Tuning a minibinder against a ricin B lectin domain

The target is a ricin B lectin domain-containing protein from Didymosphaeriaceae.

Target sequence: MSSKKLGKRGVTDYFDSHSYYRFHHEARPDETLYITDSDGNVDMGQFNTSSSENWQLYYQQGRWFIRPYATSVDLSWTEYQLGLAKDDKGNVGALPKLAKRSGELGQQWTFAQVDDGNGGFGFKISNALLGNTSFLALTGDGGQPGMQSSSEGTVWDMQINRQAGNPGVDNSYEDVANFEVCFA

Starting minibinder: MEINFDDVDFEDLYRQSKGMTKLEIFFFLYEYVKDNYPGFSEEQVVFESRRVHWEFKPVYKRMKEAEQ

Here is the predicted structure of the unmutated complex.
Amino acid sequence: MSSKKLGKRGVTDYFDSHSYYRFHHEARPDETLYITDSDGNVDMGQFNTSSSENWQLYYQQGRWFIRPYATSVDLSWTEYQLGLAKDDKGNVGALPKLAKRSGELGQQWTFAQVDDGNGGFGFKISNALLGNTSFLALTGDGGQPGMQSSSEGTVWDMQINRQAGNPGVDNSYEDVANFEVCFA
Amino acid sequence: MEINFDDVDFEDLYRQSKGMTKLEIFFFLYEYVKDNYPGFSEEQVVFESRRVHWEFKPVYKRMKEAEQ
Repeated sequence: MSSKKLGKRGVTDYFDSHSYYRFHHEARPDETLYITDSDGNVDMGQFNTSSSENWQLYYQQGRWFIRPYATSVDLSWTEYQLGLAKDDKGNVGALPKLAKRSGELGQQWTFAQVDDGNGGFGFKISNALLGNTSFLALTGDGGQPGMQSSSEGTVWDMQINRQAGNPGVDNSYEDVANFEVCFA
Repeated sequence: MEINFDDVDFEDLYRQSKGMTKLEIFFFLYEYVKDNYPGFSEEQVVFESRRVHWEFKPVYKRMKEAEQ
């Protein structure tokens, strides 16, 4: 439990790091973010396996790390976190993809609640590598996950799906080493 | 040990939630689960209240729209 509050206020953090979440995008609400292959690529898909679509949201030093469920696509992902890679067009930081767990800027995520008074209850998701004016969305020709500077089509909602395992069994509750600080 | 959503009067919860911000609703549903399921551990209350919250969202939207 990351909260120090006695029961009632232990949920001031919106996300519980002791649970796994499904990520839903406003444009395709029946699909969730999942790991597609052994290279750590991600895409949107209909629910067909609970392990590859489960994501832990781990808080450290004002940022969130998005950690895959420990075993999915017949592989162990305990040493990995969602990061940013180049896309097929060579754009740096455009492509969400699993990377070996580290404190680098590209693995540091921020969730900003949508504040529209009447809108959907959701979040815009940005990454420290690109700053808070670039958002996770469905981009590219196939509508796969990607980072974009436009705020259109950038609202996600996260569905709690399962409780995380025993903290002493894996390292999903460990801070990253070498937390990278952005000087710009 | 999970909440059966058939036992939750979501329309009544909507009526109680009027005037609350979305974050206040989040905490309201946490207290609802804590109060109505006193046998749950803190971990169960945290997990189950977020399940209830997810199921509440479409009810909230539907009832809000019906009120114009």

The structures and binding effects that follow may be plausible, but all were computed and none was measured.

The first design carried E31G+E43K. The binder's Glu31, in helix 2, had only grazed the target's Arg9, and Glu43, in helix 3, had grazed its Gln163. Predicted binding was reduced, so the starting design was retained. Gly31 had no lasting contact, while Lys43 brushed the target's His18 and Gln163. Glycine may have loosened the helix, but the two edits were not tested separately.

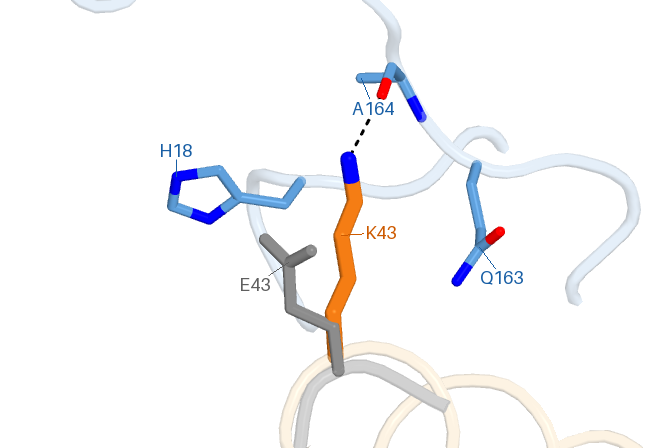
E43K beside the target's His18, Gln163 and Ala164, with the old side chain gray, the new one orange and target residues blue. These views use one predicted model apiece and draw its polar contacts as dashes; the text counts only contacts that most of the models share.

Next came L23E, in helix 2, where the leucine had made only slight contact with the target's Gln113. The modelled interaction got stronger, and this became the best design so far. Glu23 packed against the target's Phe121, while the binder's Lys22 gained contacts with target Val114 and Asp115, and Ile25 with target Gly119. In exchange, Arg50, His53 and Lys57 lost their packing on the target's Asp16, Tyr14 and Phe121, respectively. Glutamate can lay its carbon stem against a ring while leaving its charge exposed, which may have helped helix 2 settle closer.

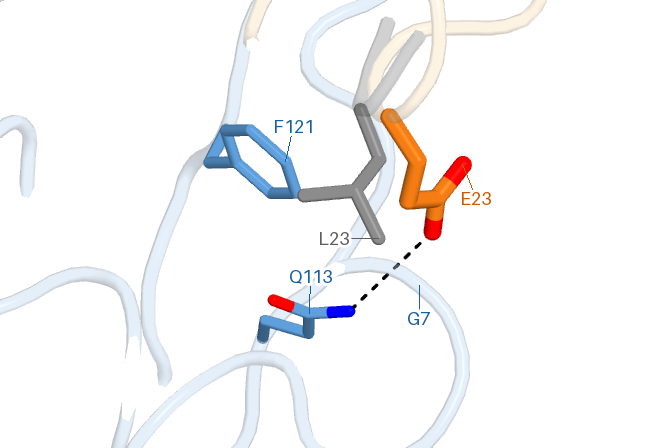
L23E with the target's Gly7, Gln113 and Phe121.

I25L+E42V was built on that design. Ile25 had rested on the target's Gly119, and Glu42, in helix 3, had only brushed its Met1. The pair was predicted to diminish binding greatly, and no reliable bound arrangement emerged. Leucine branches differently from isoleucine and valine is a poorer helix former than glutamate, so either could have contributed.

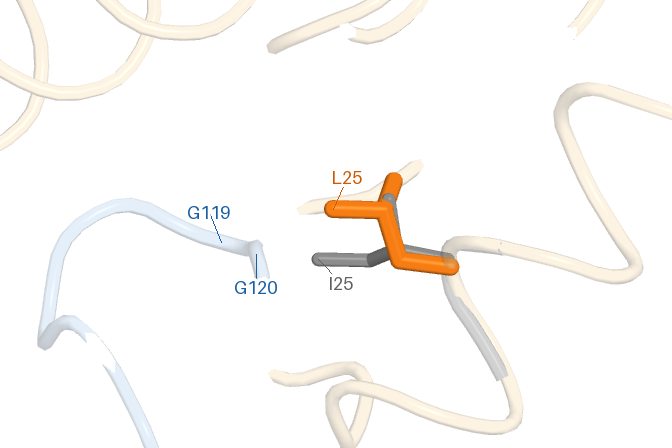
I25L, laid onto the earlier design's pose, near the target's Gly119 and Gly120.

F26V replaced a helix 2 ring that had packed against the target's Leu6, Tyr14 and Phe121. Predicted binding fell sharply. The binder could no longer be placed with confidence, probably because valine was too short to span this hydrophobic patch.

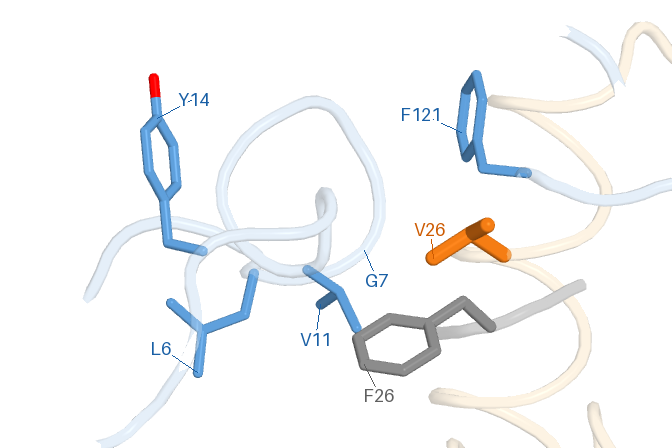
F26V among the target's Leu6, Gly7, Val11, Tyr14 and Phe121.

Q44N+Y60T changed two positions in helix 3. Gln44 had no persistent target contact, whereas Tyr60 had lain against the target's loop at Asn118 and Gly119. The modelled interaction became much weaker, with no dependable placement. Losing the broad tyrosine ring was a plausible cause, although asparagine may also have weakened the helix.

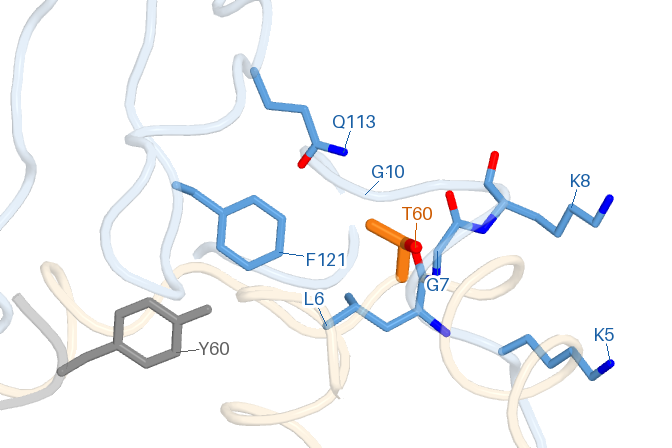
Y60T, laid onto the earlier design's pose, with the target's Lys5, Leu6, Gly7, Lys8, Gly10, Gln113 and Phe121.

In F47N, the edited helix 3 residue had covered the target's Ser19 and the strand from Ile160 to Gln163. A large drop in predicted binding followed, and the binder's position became uncertain. Although that surface is mostly polar, a ring can pack on its backbone and side-chain carbons, and the small asparagine probably left them uncovered.

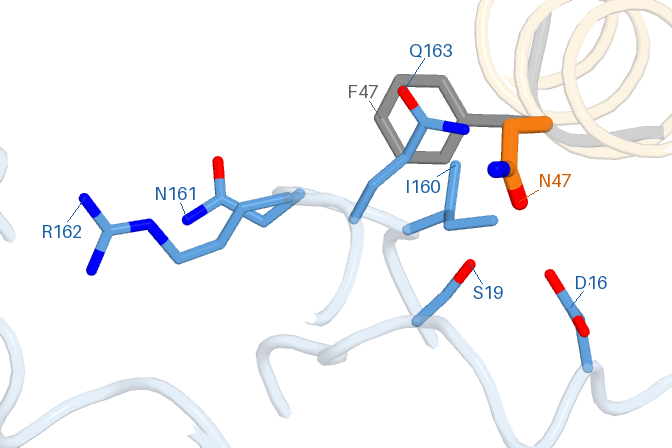
F47N, laid onto the earlier design's pose, with the target's Asp16, Ser19 and Ile160 to Gln163.

Another design combined Q44N+K57A. Gln44 had no regular partner on the target, but Lys57, farther along helix 3, had formed salt bridges with its Asp116 and Asp157. Predicted binding was greatly reduced, and no trustworthy complex formed. Alanine cannot pair with those acids, which offered a likely explanation, though the share due to Q44N remained unknown.

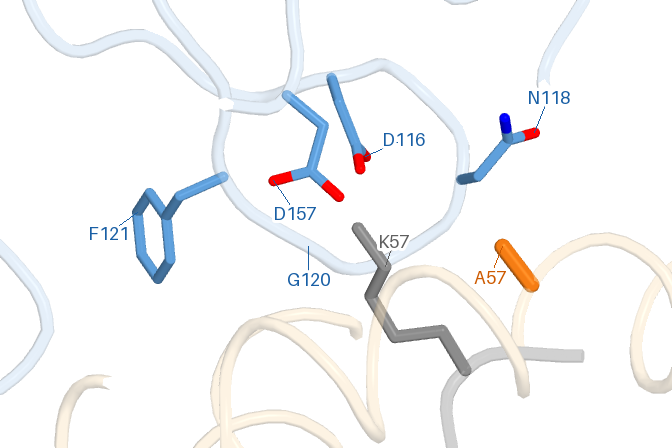
K57A with the target's Asp116, Asn118, Gly120, Phe121 and Asp157.

R50I altered a helix 3 arginine that had hydrogen-bonded to the backbone of the target's Asp13 and Tyr14 and packed on its Ile160. This edit was predicted to diminish binding severely. The binder adopted a different pose, with Ile50 against the target's Asp13 and Phe15. An isoleucine side chain donates no hydrogen bonds, so the arginine had probably helped fix the binder's orientation.

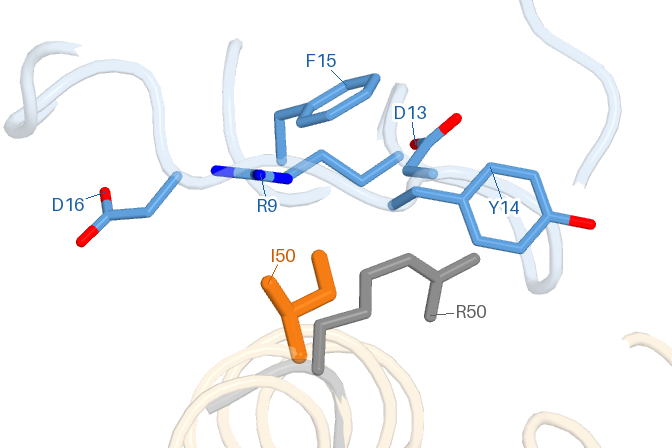
R50I, with the old binder laid onto the new pose, near the target's Arg9 and Asp13 to Asp16.

H53Y+K64Q came next, both in helix 3. His53 had hydrogen-bonded to the backbone of the target's Gly119 and touched its Phe121, while Lys64 had bonded to the backbone of its Gly117. The modelled interaction weakened greatly and left no convincing pose. Backbone bonds demand the right reach, which the longer tyrosine or the shorter glutamine may have missed.

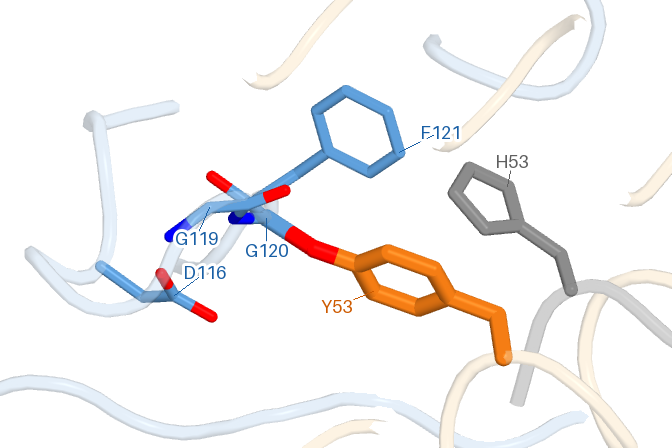
H53Y beside the target's Asp116, Gly119, Gly120 and Phe121.

W54L exchanged the helix 3 tryptophan that had lain across the target's His24, Asp157, Met158 and Gln159. Predicted binding was far poorer, and the binder found no well-defined position. Leucine preserved hydrophobicity, so the broad, flat shape of the indole was probably what this surface needed.

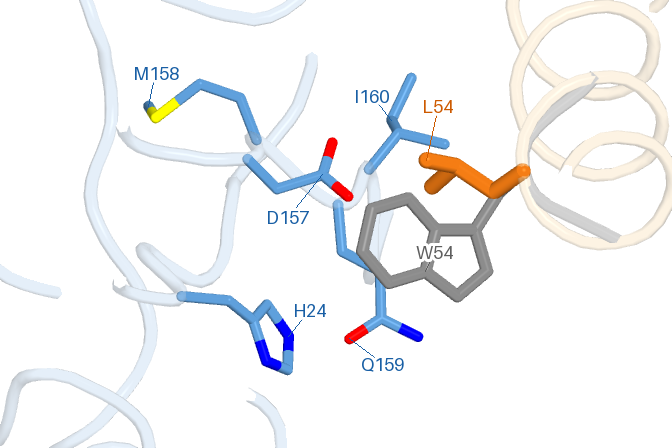
W54L, laid onto the earlier design's pose, with the target's His24 and Asp157 to Ile160.

With R51K+K61P, two more helix 3 residues changed. Arg51 had packed on the target's Ile160, and Lys61 on its Asn118. Together the edits made the modelled interaction much weaker, and no credible complex was obtained. Proline within a helix breaks backbone hydrogen bonding and was the likelier culprit, but the milder lysine substitution could not be cleared.

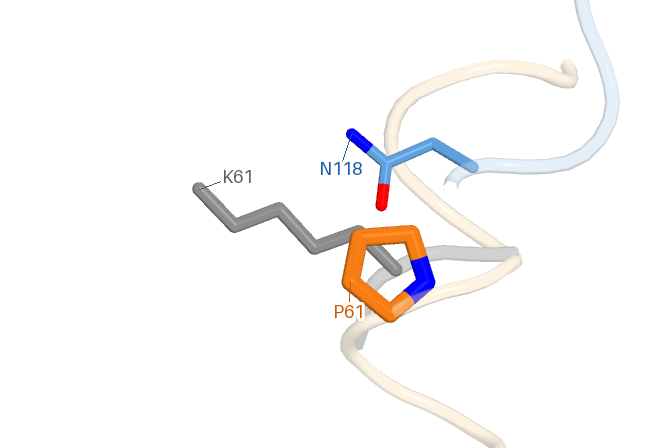
K61P, laid onto the earlier design's pose, beside the target's Asn118.

K57R+Y60L edited the lysine that bridged the target's Asp116 and Asp157 and the tyrosine that rested on its Asn118 and Gly119. Predicted binding dropped steeply, with no secure placement. Arginine kept the positive charge, so either its bulkier tip fitted poorly or leucine could not stand in for the ring, or both.

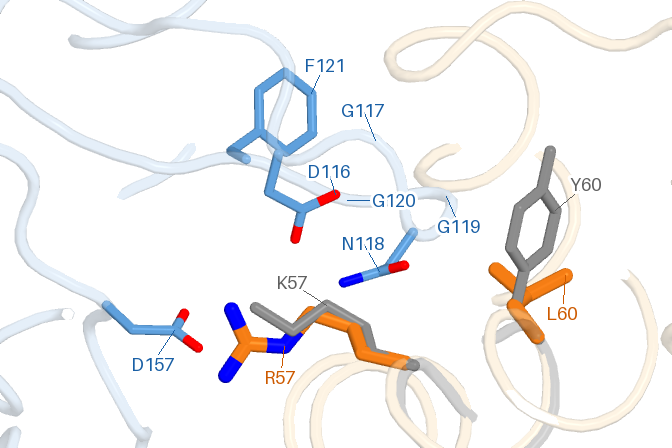
K57R+Y60L, laid onto the earlier design's pose, with the target's Asp116 to Phe121 and Asp157.

In E23H+Y60S, the outgoing glutamate had touched the target's Phe121, and the outgoing tyrosine its Asn118 and Gly119. This combination was predicted to diminish binding greatly. The bound arrangement was unresolved, and since each edit altered a packing residue, neither could be singled out.

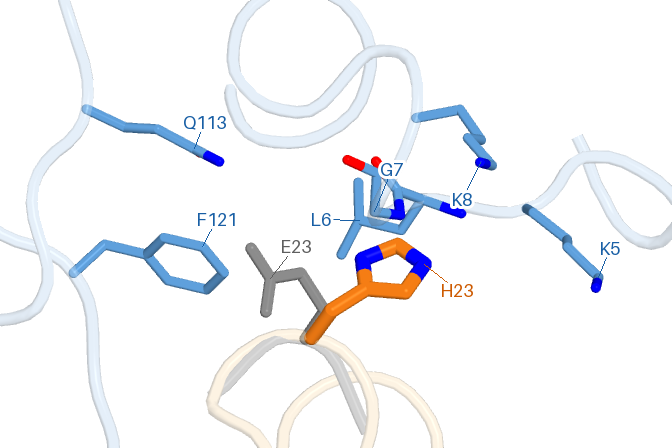
E23H, laid onto the earlier design's pose, with the target's Lys5 to Lys8, Gln113 and Phe121.

The following design introduced K22P+E43R. Lys22, in helix 2, had packed on the target's Val114, Asp115, Gly120 and Phe121, and Glu43 had just reached its Gln163. Predicted binding was improved, and both edits joined L23E in the best design so far. Pro22 kept those contacts except Val114, Arg43 packed on the target's His18, and the binder's His53 lost touch with target Phe121. Proline is well tolerated near the start of a helix and may have stiffened this one, while arginine can lie flat against a histidine ring. The gain could not be assigned to either alone.

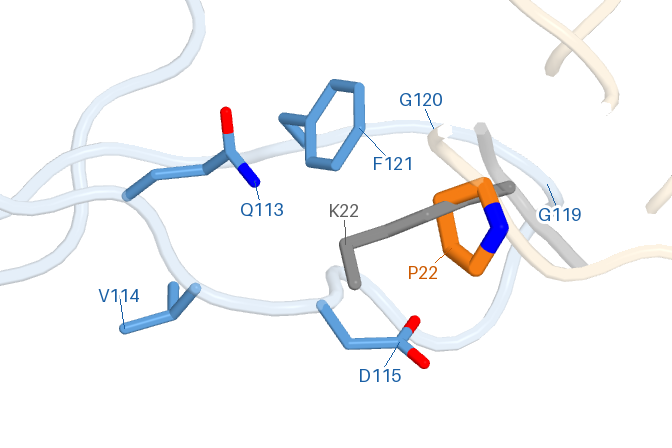
K22P with the target's Gln113 to Asp115 and Gly119 to Phe121.

F27R was made on this new background, replacing a helix 2 ring that had packed on the target's Lys5. Predicted binding was essentially unchanged, and the edit was not carried forward. Arg27 made no lasting contact, while the binder's Phe26 gained one with the target's Asp13. The Lys5 contact was probably dispensable, or the new one offset its loss.

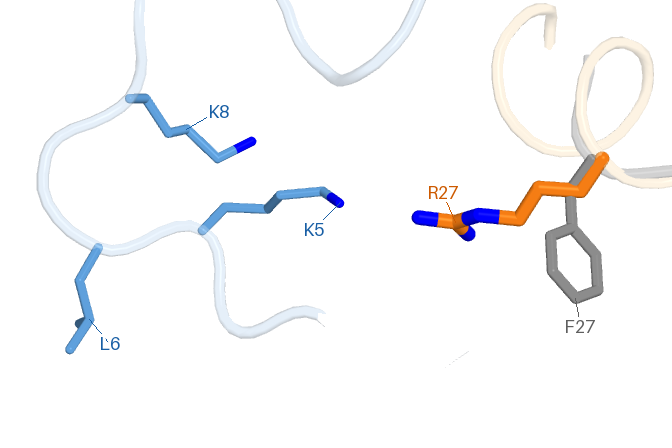
F27R near the target's Lys5, Leu6 and Lys8.

K57S changed only the lysine that paired with the target's Asp116 and Asp157 and now also packed on its Gly120. The modelled interaction got much weaker. Ser57 merely skimmed the target's Asp116 and Asn118, and the salt bridges were gone. This single edit supported the inference that a long, positively charged side chain was needed between the acids.

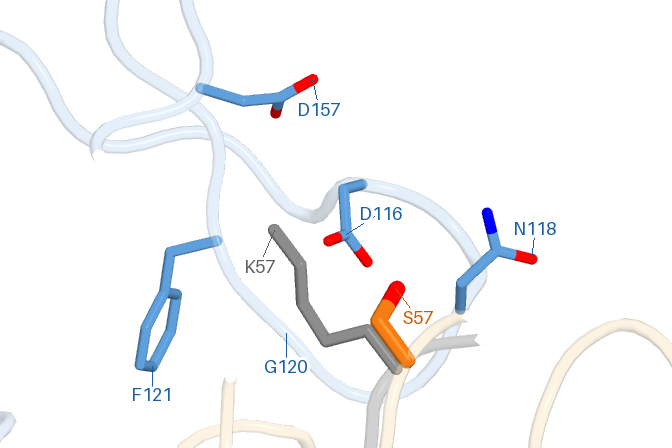
K57S with the target's Asp116, Asn118, Gly120, Phe121 and Asp157.

Y30R+Y60S replaced two tyrosines. Tyr30, in helix 2, had no stable target contact, while Tyr60 still lay on the target's Asn118 and Gly119. Predicted binding was sharply reduced. Arg30 found no partner either, and Ser60 hydrogen-bonded to the backbone of target Asn118. The binder's Glu23 gained contact with target Leu6, and Pro22 lost target Asp115. The new hydrogen bond may have been poor compensation for the ring, although Y30R could also have disturbed the binder's own packing.

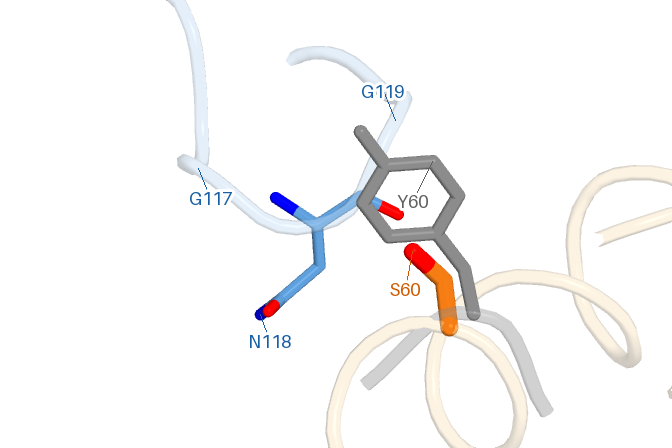
Y60S beside the target's Gly117, Asn118 and Gly119.

Y60D, on its own, replaced that same ring over the target's Asn118 and Gly119. It was predicted to diminish binding greatly, and the binder had no reliable pose. Aspartate may have been repelled by nearby target acids, but threonine, leucine and serine here had also accompanied large losses, so the missing aromatic surface was the simplest shared explanation.

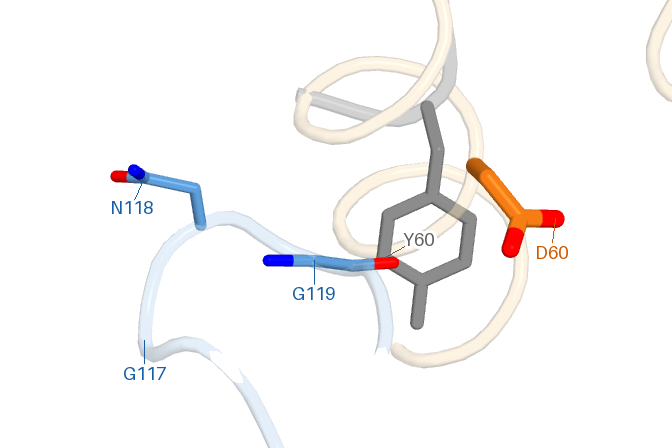
Y60D with the target's Gly117, Asn118 and Gly119.

The best design overall carried K22P+L23E+E43R. Its predicted binding was greatly improved over the start, and its interface was modelled with confidence.

Final minibinder: MEINFDDVDFEDLYRQSKGMTPEEIFFFLYEYVKDNYPGFSERQVVFESRRVHWEFKPVYKRMKEAEQ

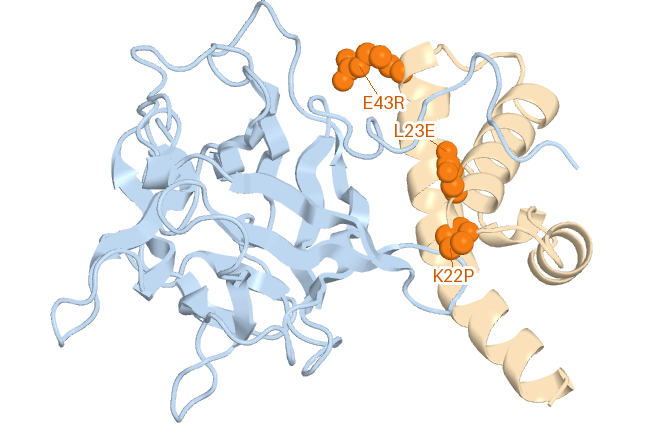
The final complex, with the target pale blue, the binder pale orange and the side chains that differ from the start as orange spheres.

The predictions favored a binder with large aromatic side chains at four positions: Phe26 at the target's Tyr14, Phe47 over its Ile160 to Gln163 strand, Trp54 across its His24 and Asp157 to Gln159, and Tyr60 on its Asn118 and Gly119. They also favored two long, basic residues, Arg50 to hydrogen-bond with the target's backbone at Asp13 and Tyr14, and Lys57 to pair with its Asp116 and Asp157. The binder's Ile25, Arg51, His53, Lys61 and Lys64 looked worth keeping too, though each was changed only alongside another edit.

Predicted gains came from Glu23, which ended up against the target's Lys5, Val11 and Phe121, and from Pro22 near its Phe121 together with Arg43 on its His18. Position 27 tolerated arginine. The modelled results argued against shrinking the four key rings, even to other hydrophobic residues, and against removing the hydrogen-bonding reach at position 50 or the charge at position 57. More tentatively, they also disfavored glycine or proline in the body of a helix.